Student: The target is a bacterial HicB family antitoxin from a type II toxin-antitoxin system: MQNQYTALTKQVDGWWIGWVEEVPGVNCQEKNRTDLLESLKVTLREALAFNKQEAIDAALTGYSEEALVV

The starting antibody Fv is: VH: QVQLQQSGPGLVKPSQTLSLTCGISGDSVSSFIADWNWLRQSPSRGLEWLGRTYYLFSWRNDYAVSMKSRITINPDTSRNQFSLQLNSVTPEDTAVYYCARSEERSKANPGGGFGVWGRGTLVTVSS VL: QSVLTQPPSASGTPGQRVTISCSGSSSNIGLGSVNWYQQVPGKPPKLLIYYNNKRPSGVSDRFSGSKSGTSASLAISGLQSEDEADYYCEANIRSVTRIVFGGGTKLTVL

Tutor: All structures and binding effects here are computational predictions, not laboratory measurements.

Student: Numbering each chain sequentially, with H: for heavy, L: for light and no prefix for the target, what about H:serine 106 to phenylalanine with H:lysine 107 to arginine?

Tutor: H:Ser106 grazes Gln29, Glu30 and Ser39, while H:Lys107 forms a salt bridge with Asp35 and a backbone hydrogen bond to Glu30. The pair is predicted to be deleterious. No reliable binding pose emerges, so added bulk is only a possible cause.

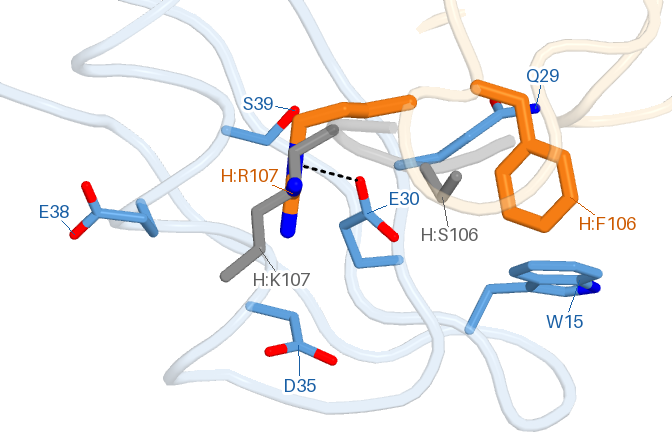
H:Ser106 to phenylalanine and H:Lys107 to arginine near Gln29, Glu30 and Asp35, with old side chains gray, new ones orange and target residues blue. The close-ups each come from a single predicted structure, whose polar contacts are dashed; only those that persist from model to model count as bonds in the text.

Student: And H:phenylalanine 57 to tyrosine, H:lysine 107 to arginine and L:leucine 31 to glutamate?

Tutor: H:Phe57 lies against Leu8, Lys10, Ile17, Gly18 and Trp19, H:Lys107 pairs with Asp35, and L:Leu31 touches Ala49 and Phe50. Predicted binding is much weaker. The pose is uncertain, though putting polar groups on two largely hydrophobic patches could be costly.

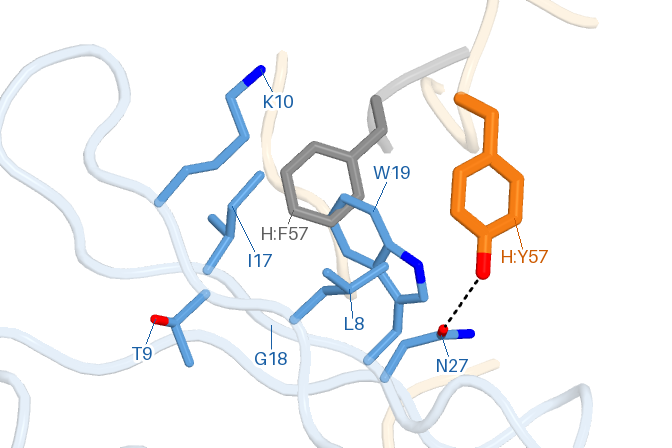
H:Phe57 to tyrosine beside Leu8, Ile17 and Trp19.

Student: What about H:isoleucine 33 to histidine with H:leucine 56 to isoleucine?

Tutor: H:Ile33 meets Trp15 and Gln29; H:Leu56 meets Ile17, Trp19 and Asn27. This candidate ranks far better and becomes the incumbent, the design to beat. Both new residues keep those neighbors, and H:His33 adds a hydrogen bond to Gln29. That bond or the branched isoleucine's fit might help; the pair cannot tell us which.

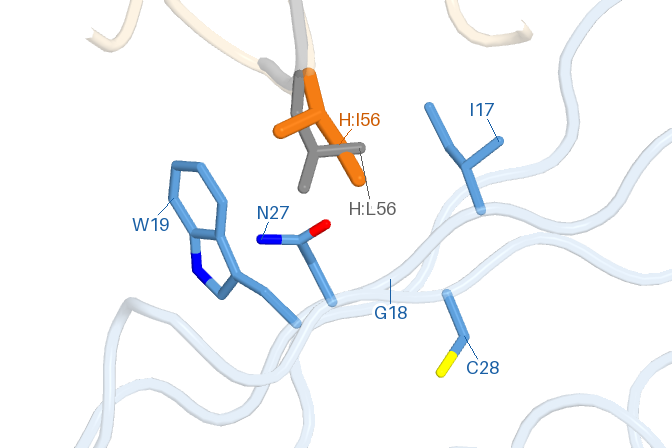
H:Leu56 to isoleucine beside Ile17, Trp19 and Asn27.

Student: Suppose we revert both, H:histidine 33 to isoleucine and H:isoleucine 56 to leucine, and add H:alanine 108 to lysine?

Tutor: The first two hold the contacts just described; H:Ala108 has no steady partner. The combination is predicted to be neutral, so the incumbent stays. H:Ile33 makes a backbone hydrogen bond to Gln29, and H:Lys108 reaches Glu30 and Asp35 as neighboring loop contacts rearrange. Lysine beside these acids may offset the reversions.

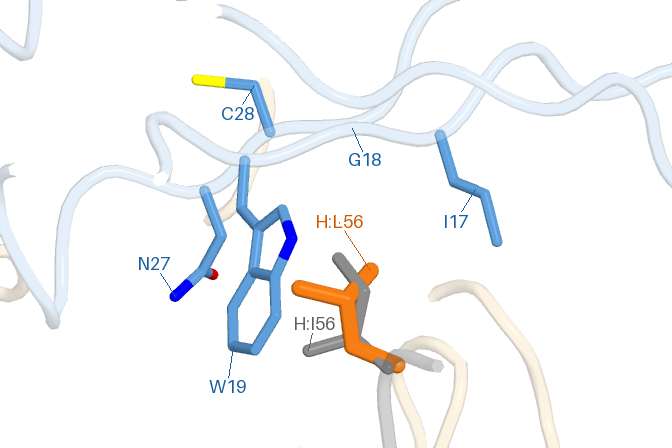
H:Ile56 to leucine beside Ile17, Trp19 and Asn27.

Student: How does L:serine 27 to leucine fare?

Tutor: L:Ser27 touches Phe50 on a target helix. Predicted binding is about the same, and serine stays. Leucine also reaches Gln53 and Glu54, but these polar neighbors may offer a hydrophobic side chain little reward.

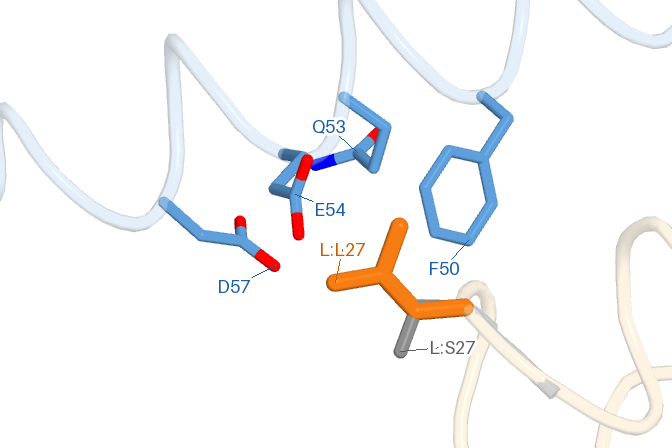
L:Ser27 to leucine near Phe50, Gln53 and Glu54.

Student: And H:phenylalanine 32 to tyrosine?

Tutor: H:Phe32 rests against Val12, Trp15 and Ile17. The modelled interaction gets much weaker. Tyrosine keeps those neighbors, but H:His33 loses Trp15, and both it and H:Arg105 lose hydrogen bonds to Gln29. Accommodating a hydroxyl on this nonpolar patch probably displaces nearby residues.

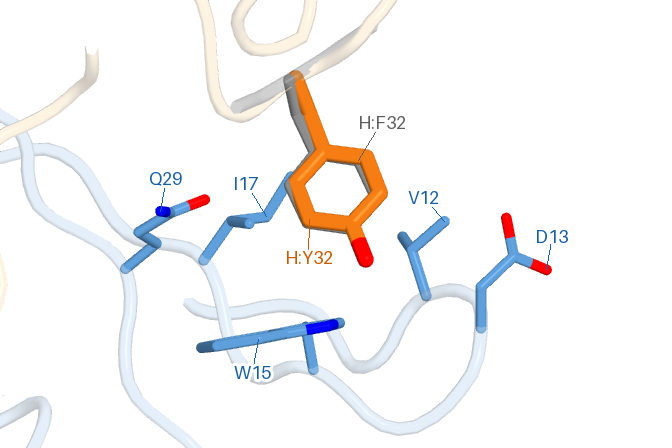
H:Phe32 to tyrosine beside Val12, Trp15 and Ile17.

Student: What about H:arginine 60 to proline with H:glutamate 104 to aspartate?

Tutor: H:Arg60 lies along Trp19 and Pro24, and H:Glu104 touches Gln29. The result is a large predicted loss. Neither replacement holds a steady contact, and H:Phe32 and H:His33 lose Trp15. Proline may distort its loop, or aspartate may be too short.

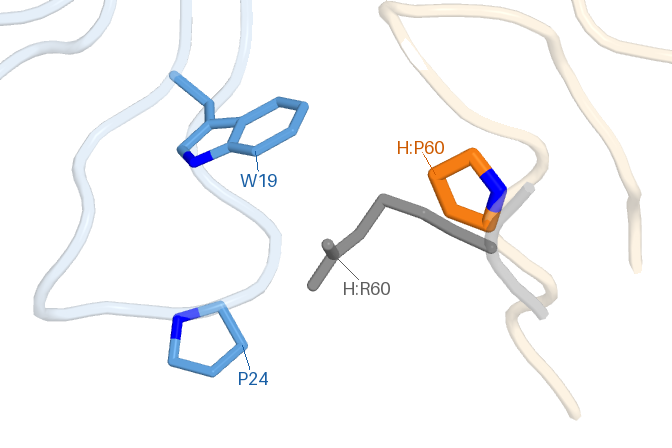
H:Arg60 to proline near Trp19 and Pro24.

Student: Take H:phenylalanine 57 to methionine, H:arginine 105 to lysine and L:serine 27 to leucine together.

Tutor: H:Phe57 covers the strand surface around Leu8, Ile17 and Trp19, and L:Ser27 touches Phe50. H:Arg105 hydrogen-bonds to Thr43, pairs backbones with Gln29 and forms a salt bridge with Glu46. The trio is predicted to be beneficial and becomes the incumbent. Flexible methionine covers nearly the same surface, lysine keeps the salt bridge and backbone pairing, and leucine reaches Gln53 and Glu54. L:Arg98 also gains a salt bridge to Glu54. Leucine was neutral alone, which hints at the heavy-chain mutations without separating them.

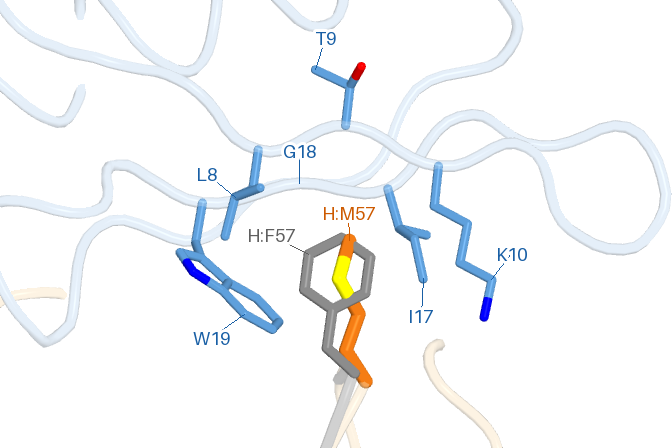
H:Phe57 to methionine beside Leu8, Ile17 and Trp19.

Student: And H:lysine 105 to arginine, L:isoleucine 93 to glutamate and L:valine 96 to phenylalanine?

Tutor: H:Lys105 pairs with Glu46, L:Ile93 touches Glu46 and Phe50, and L:Val96 touches Ala47 and Phe50. This candidate ranks far worse. Without a dependable pose, I can only suggest that glutamate repels Glu46 or that phenylalanine crowds the helix.

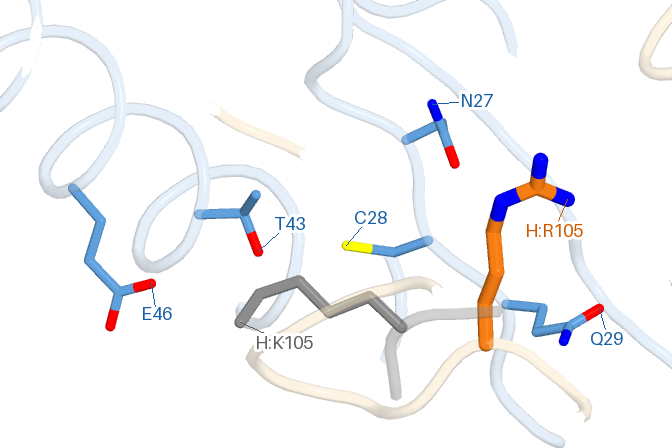
H:Lys105 to arginine near Gln29, Thr43 and Glu46.

Student: What does H:glutamate 104 to methionine do?

Tutor: H:Glu104 now lies along Asn27, Cys28 and Gln29. Predicted binding is stronger, and methionine joins the incumbent. It touches only Gln29, while H:Tyr54 gains a hydrogen bond to Asn27 and L:Arg98 loses its salt bridge. Perhaps an uncharged chain is easier to bury here than a carboxylate with no positive partner.

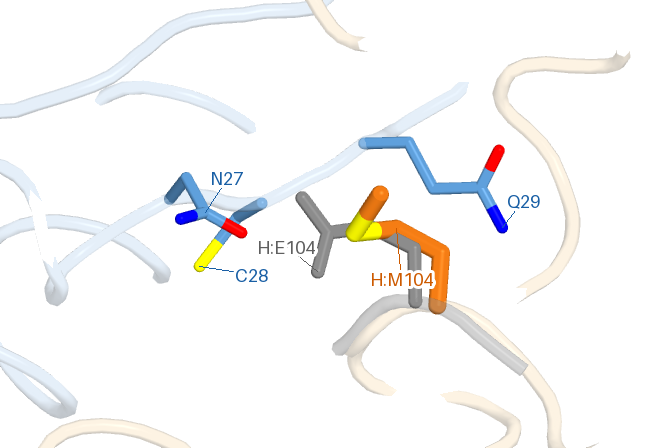
H:Glu104 to methionine beside Asn27, Cys28 and Gln29.

Student: How about L:arginine 94 to lysine with L:arginine 98 to phenylalanine?

Tutor: L:Arg94 hydrogen-bonds to Asn27, and L:Arg98 leans against Phe50. The modelled interaction gets weaker. Phenylalanine still meets Phe50, but lysine finds no steady partner. Arginine's longer reach to Asn27 may matter, as may positive charge near the acidic helix.

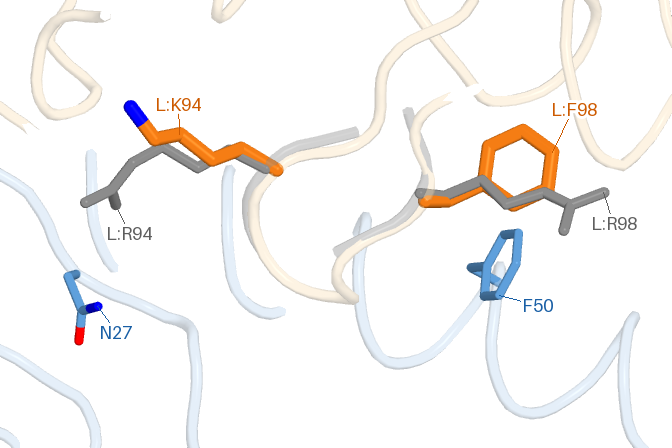
L:Arg94 to lysine and L:Arg98 to phenylalanine near Asn27 and Phe50.

Student: And L:arginine 94 to phenylalanine with L:serine 95 to tyrosine?

Tutor: The original residues hydrogen-bond to Asn27 and Glu46, respectively. The pair is predicted to be strongly deleterious. Both bonds vanish, as does H:Tyr54's bond to Asn27. Phenylalanine makes no lasting contact, and tyrosine settles against Gly25, Val26 and Ala47, apparently a poor exchange for those polar links.

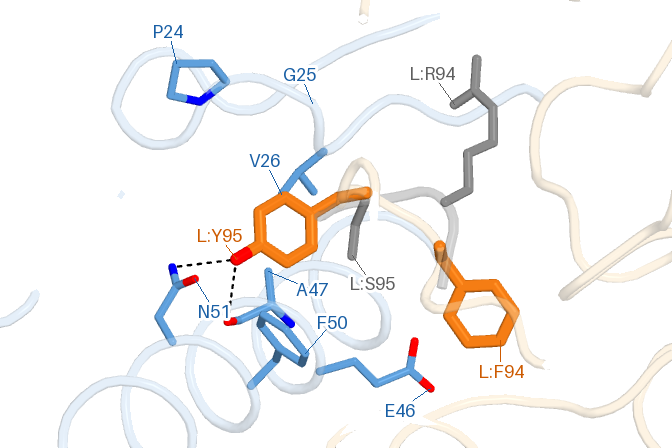
L:Arg94 to phenylalanine and L:Ser95 to tyrosine near Gly25, Val26, Glu46 and Ala47.

Student: What about H:arginine 60 to asparagine?

Tutor: H:Arg60 touches Trp19 and Pro24. The mutation is predicted to be neutral, so arginine stays. Asparagine only brushes Trp19, suggesting those contacts contribute little. The earlier loss with proline and aspartate therefore probably had another source, such as loop distortion or the aspartate.

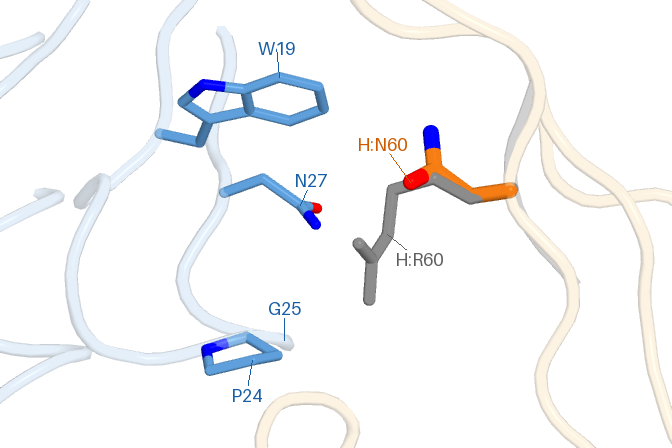
H:Arg60 to asparagine near Trp19 and Pro24.

Student: And H:histidine 33 to isoleucine alone?

Tutor: H:His33 touches Trp15 and hydrogen-bonds to Gln29. The candidate ranks about level, and histidine stays. Isoleucine keeps only Trp15, while L:Arg98 regains its salt bridge to Glu54. Histidine's bond seems dispensable here, which points tentatively to H:Ile56 for the earlier gain.

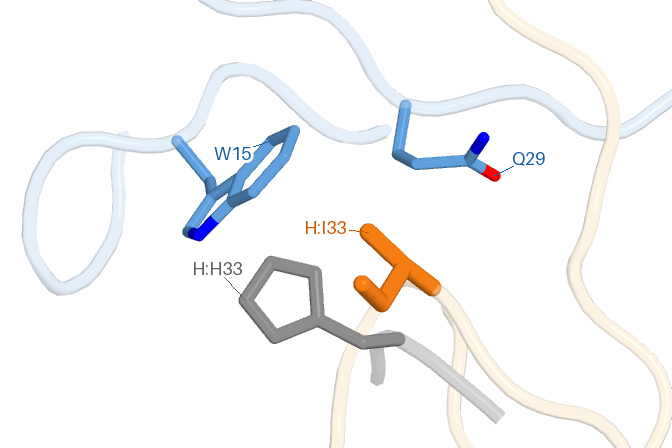
H:His33 to isoleucine beside Trp15 and Gln29.

Student: How does L:serine 95 to threonine fare?

Tutor: L:Ser95 hydrogen-bonds to Glu46. The predicted loss is large. Threonine retains a hydroxyl but loses that bond, touching Gly25 and Thr43 instead. L:Ile93 also loses Glu46, and H:Tyr54 its bond to Asn27. The site seems too tight for an extra methyl group.

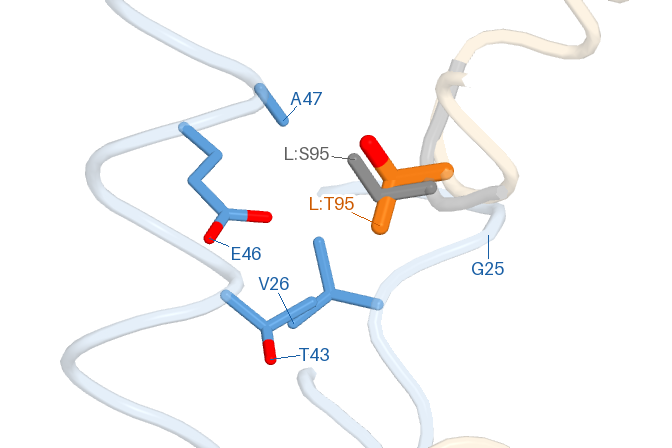
L:Ser95 to threonine near Gly25, Thr43 and Glu46.

Student: And H:tyrosine 54 to phenylalanine with L:serine 95 to alanine?

Tutor: Their hydroxyls bond to Asn27 and Glu46, respectively. Predicted binding is weaker. Phenylalanine only skims Asn27, and alanine rests against Val26. Neither adds bulk, so the missing hydrogen bonds are the likely cause, in unknown shares.

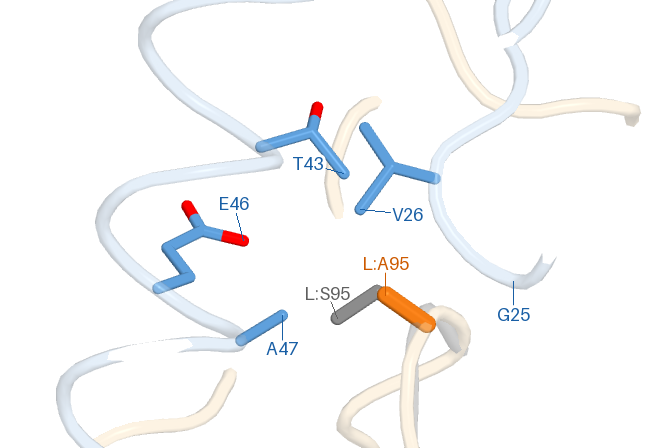
L:Ser95 to alanine near Val26 and Glu46.

Student: What about H:phenylalanine 32 to tyrosine, H:methionine 104 to glutamine and L:serine 95 to leucine?

Tutor: H:Phe32 covers Val12, Trp15 and Ile17, H:Met104 touches Gln29, and L:Ser95 bonds to Glu46. The candidate ranks far worse, and its placement is uncertain. H:Tyr32 was costly alone, and leucine brings bulk without a hydroxyl, so glutamine's effect cannot be judged.

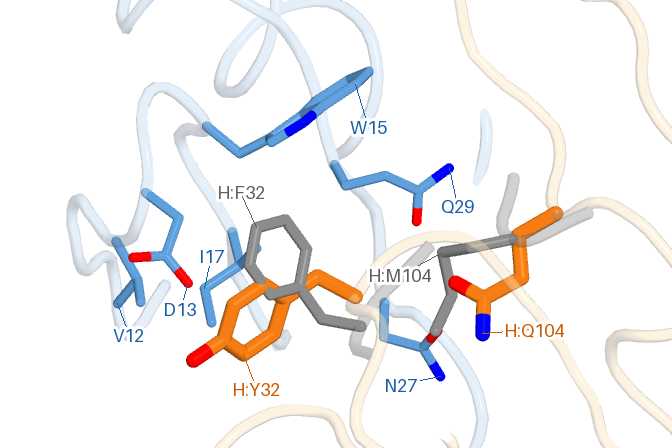
H:Phe32 to tyrosine and H:Met104 to glutamine near Val12, Trp15, Ile17 and Gln29.

Student: And L:leucine 27 to glutamate?

Tutor: L:Leu27 touches Phe50, Gln53 and Glu54. The modelled interaction gets weaker. Glutamate still meets Phe50, but its charge sits near Glu54 and Asp57. Since serine and leucine ranked alike, repulsion is the likely reason.

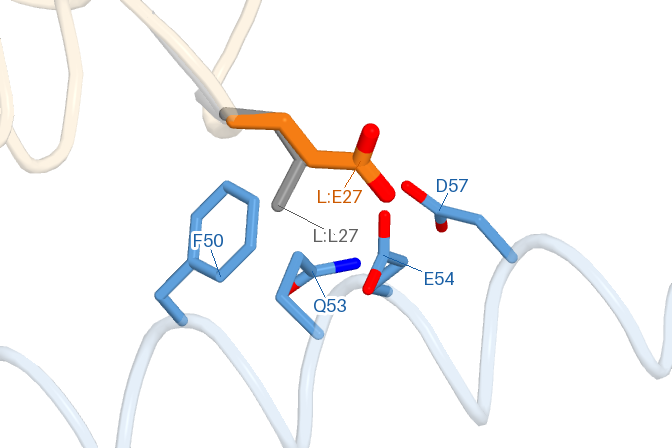
L:Leu27 to glutamate near Phe50, Glu54 and Asp57.

Student: Which design is best overall?

Tutor: The incumbent carrying H:His33, H:Ile56, H:Met57, H:Met104, H:Lys105 and L:Leu27. It ranks far better than the start, and its interface is confidently predicted.

Its sequence is: VH: QVQLQQSGPGLVKPSQTLSLTCGISGDSVSSFHADWNWLRQSPSRGLEWLGRTYYIMSWRNDYAVSMKSRITINPDTSRNQFSLQLNSVTPEDTAVYYCARSEMKSKANPGGGFGVWGRGTLVTVSS VL: QSVLTQPPSASGTPGQRVTISCSGSSLNIGLGSVNWYQQVPGKPPKLLIYYNNKRPSGVSDRFSGSKSGTSASLAISGLQSEDEADYYCEANIRSVTRIVFGGGTKLTVL

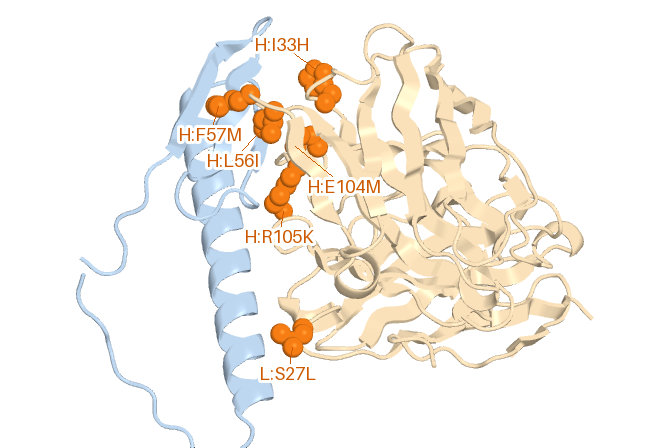
The final complex, with the target pale blue, the binder pale orange and side chains that differ from the start as orange spheres.

Student: What does this target want from a binder?

Tutor: The predictions favor hydrophobic cover over the strand surface: H:Phe32 on Val12, Trp15 and Ile17, with H:Ile56 and H:Met57 around Ile17 and Trp19. Beside Gln29, they prefer methionine to glutamate at H:104. On the helix, L:Leu31, L:Ile93 and L:Val96 surround Phe50, though none was varied alone.

The favored designs also keep specific polar links: H:Lys105 to Glu46 and the Gln29 backbone, H:Lys107 to Asp35, H:Tyr54 and L:Arg94 to Asn27, and the small L:Ser95 to Glu46. Position H:33 tolerates histidine or isoleucine, and H:60 arginine or asparagine.

The predictions most clearly argue against a hydroxyl on the ring at H:32, anything bulkier than serine at L:95, and negative charge at L:27, facing the acidic helix.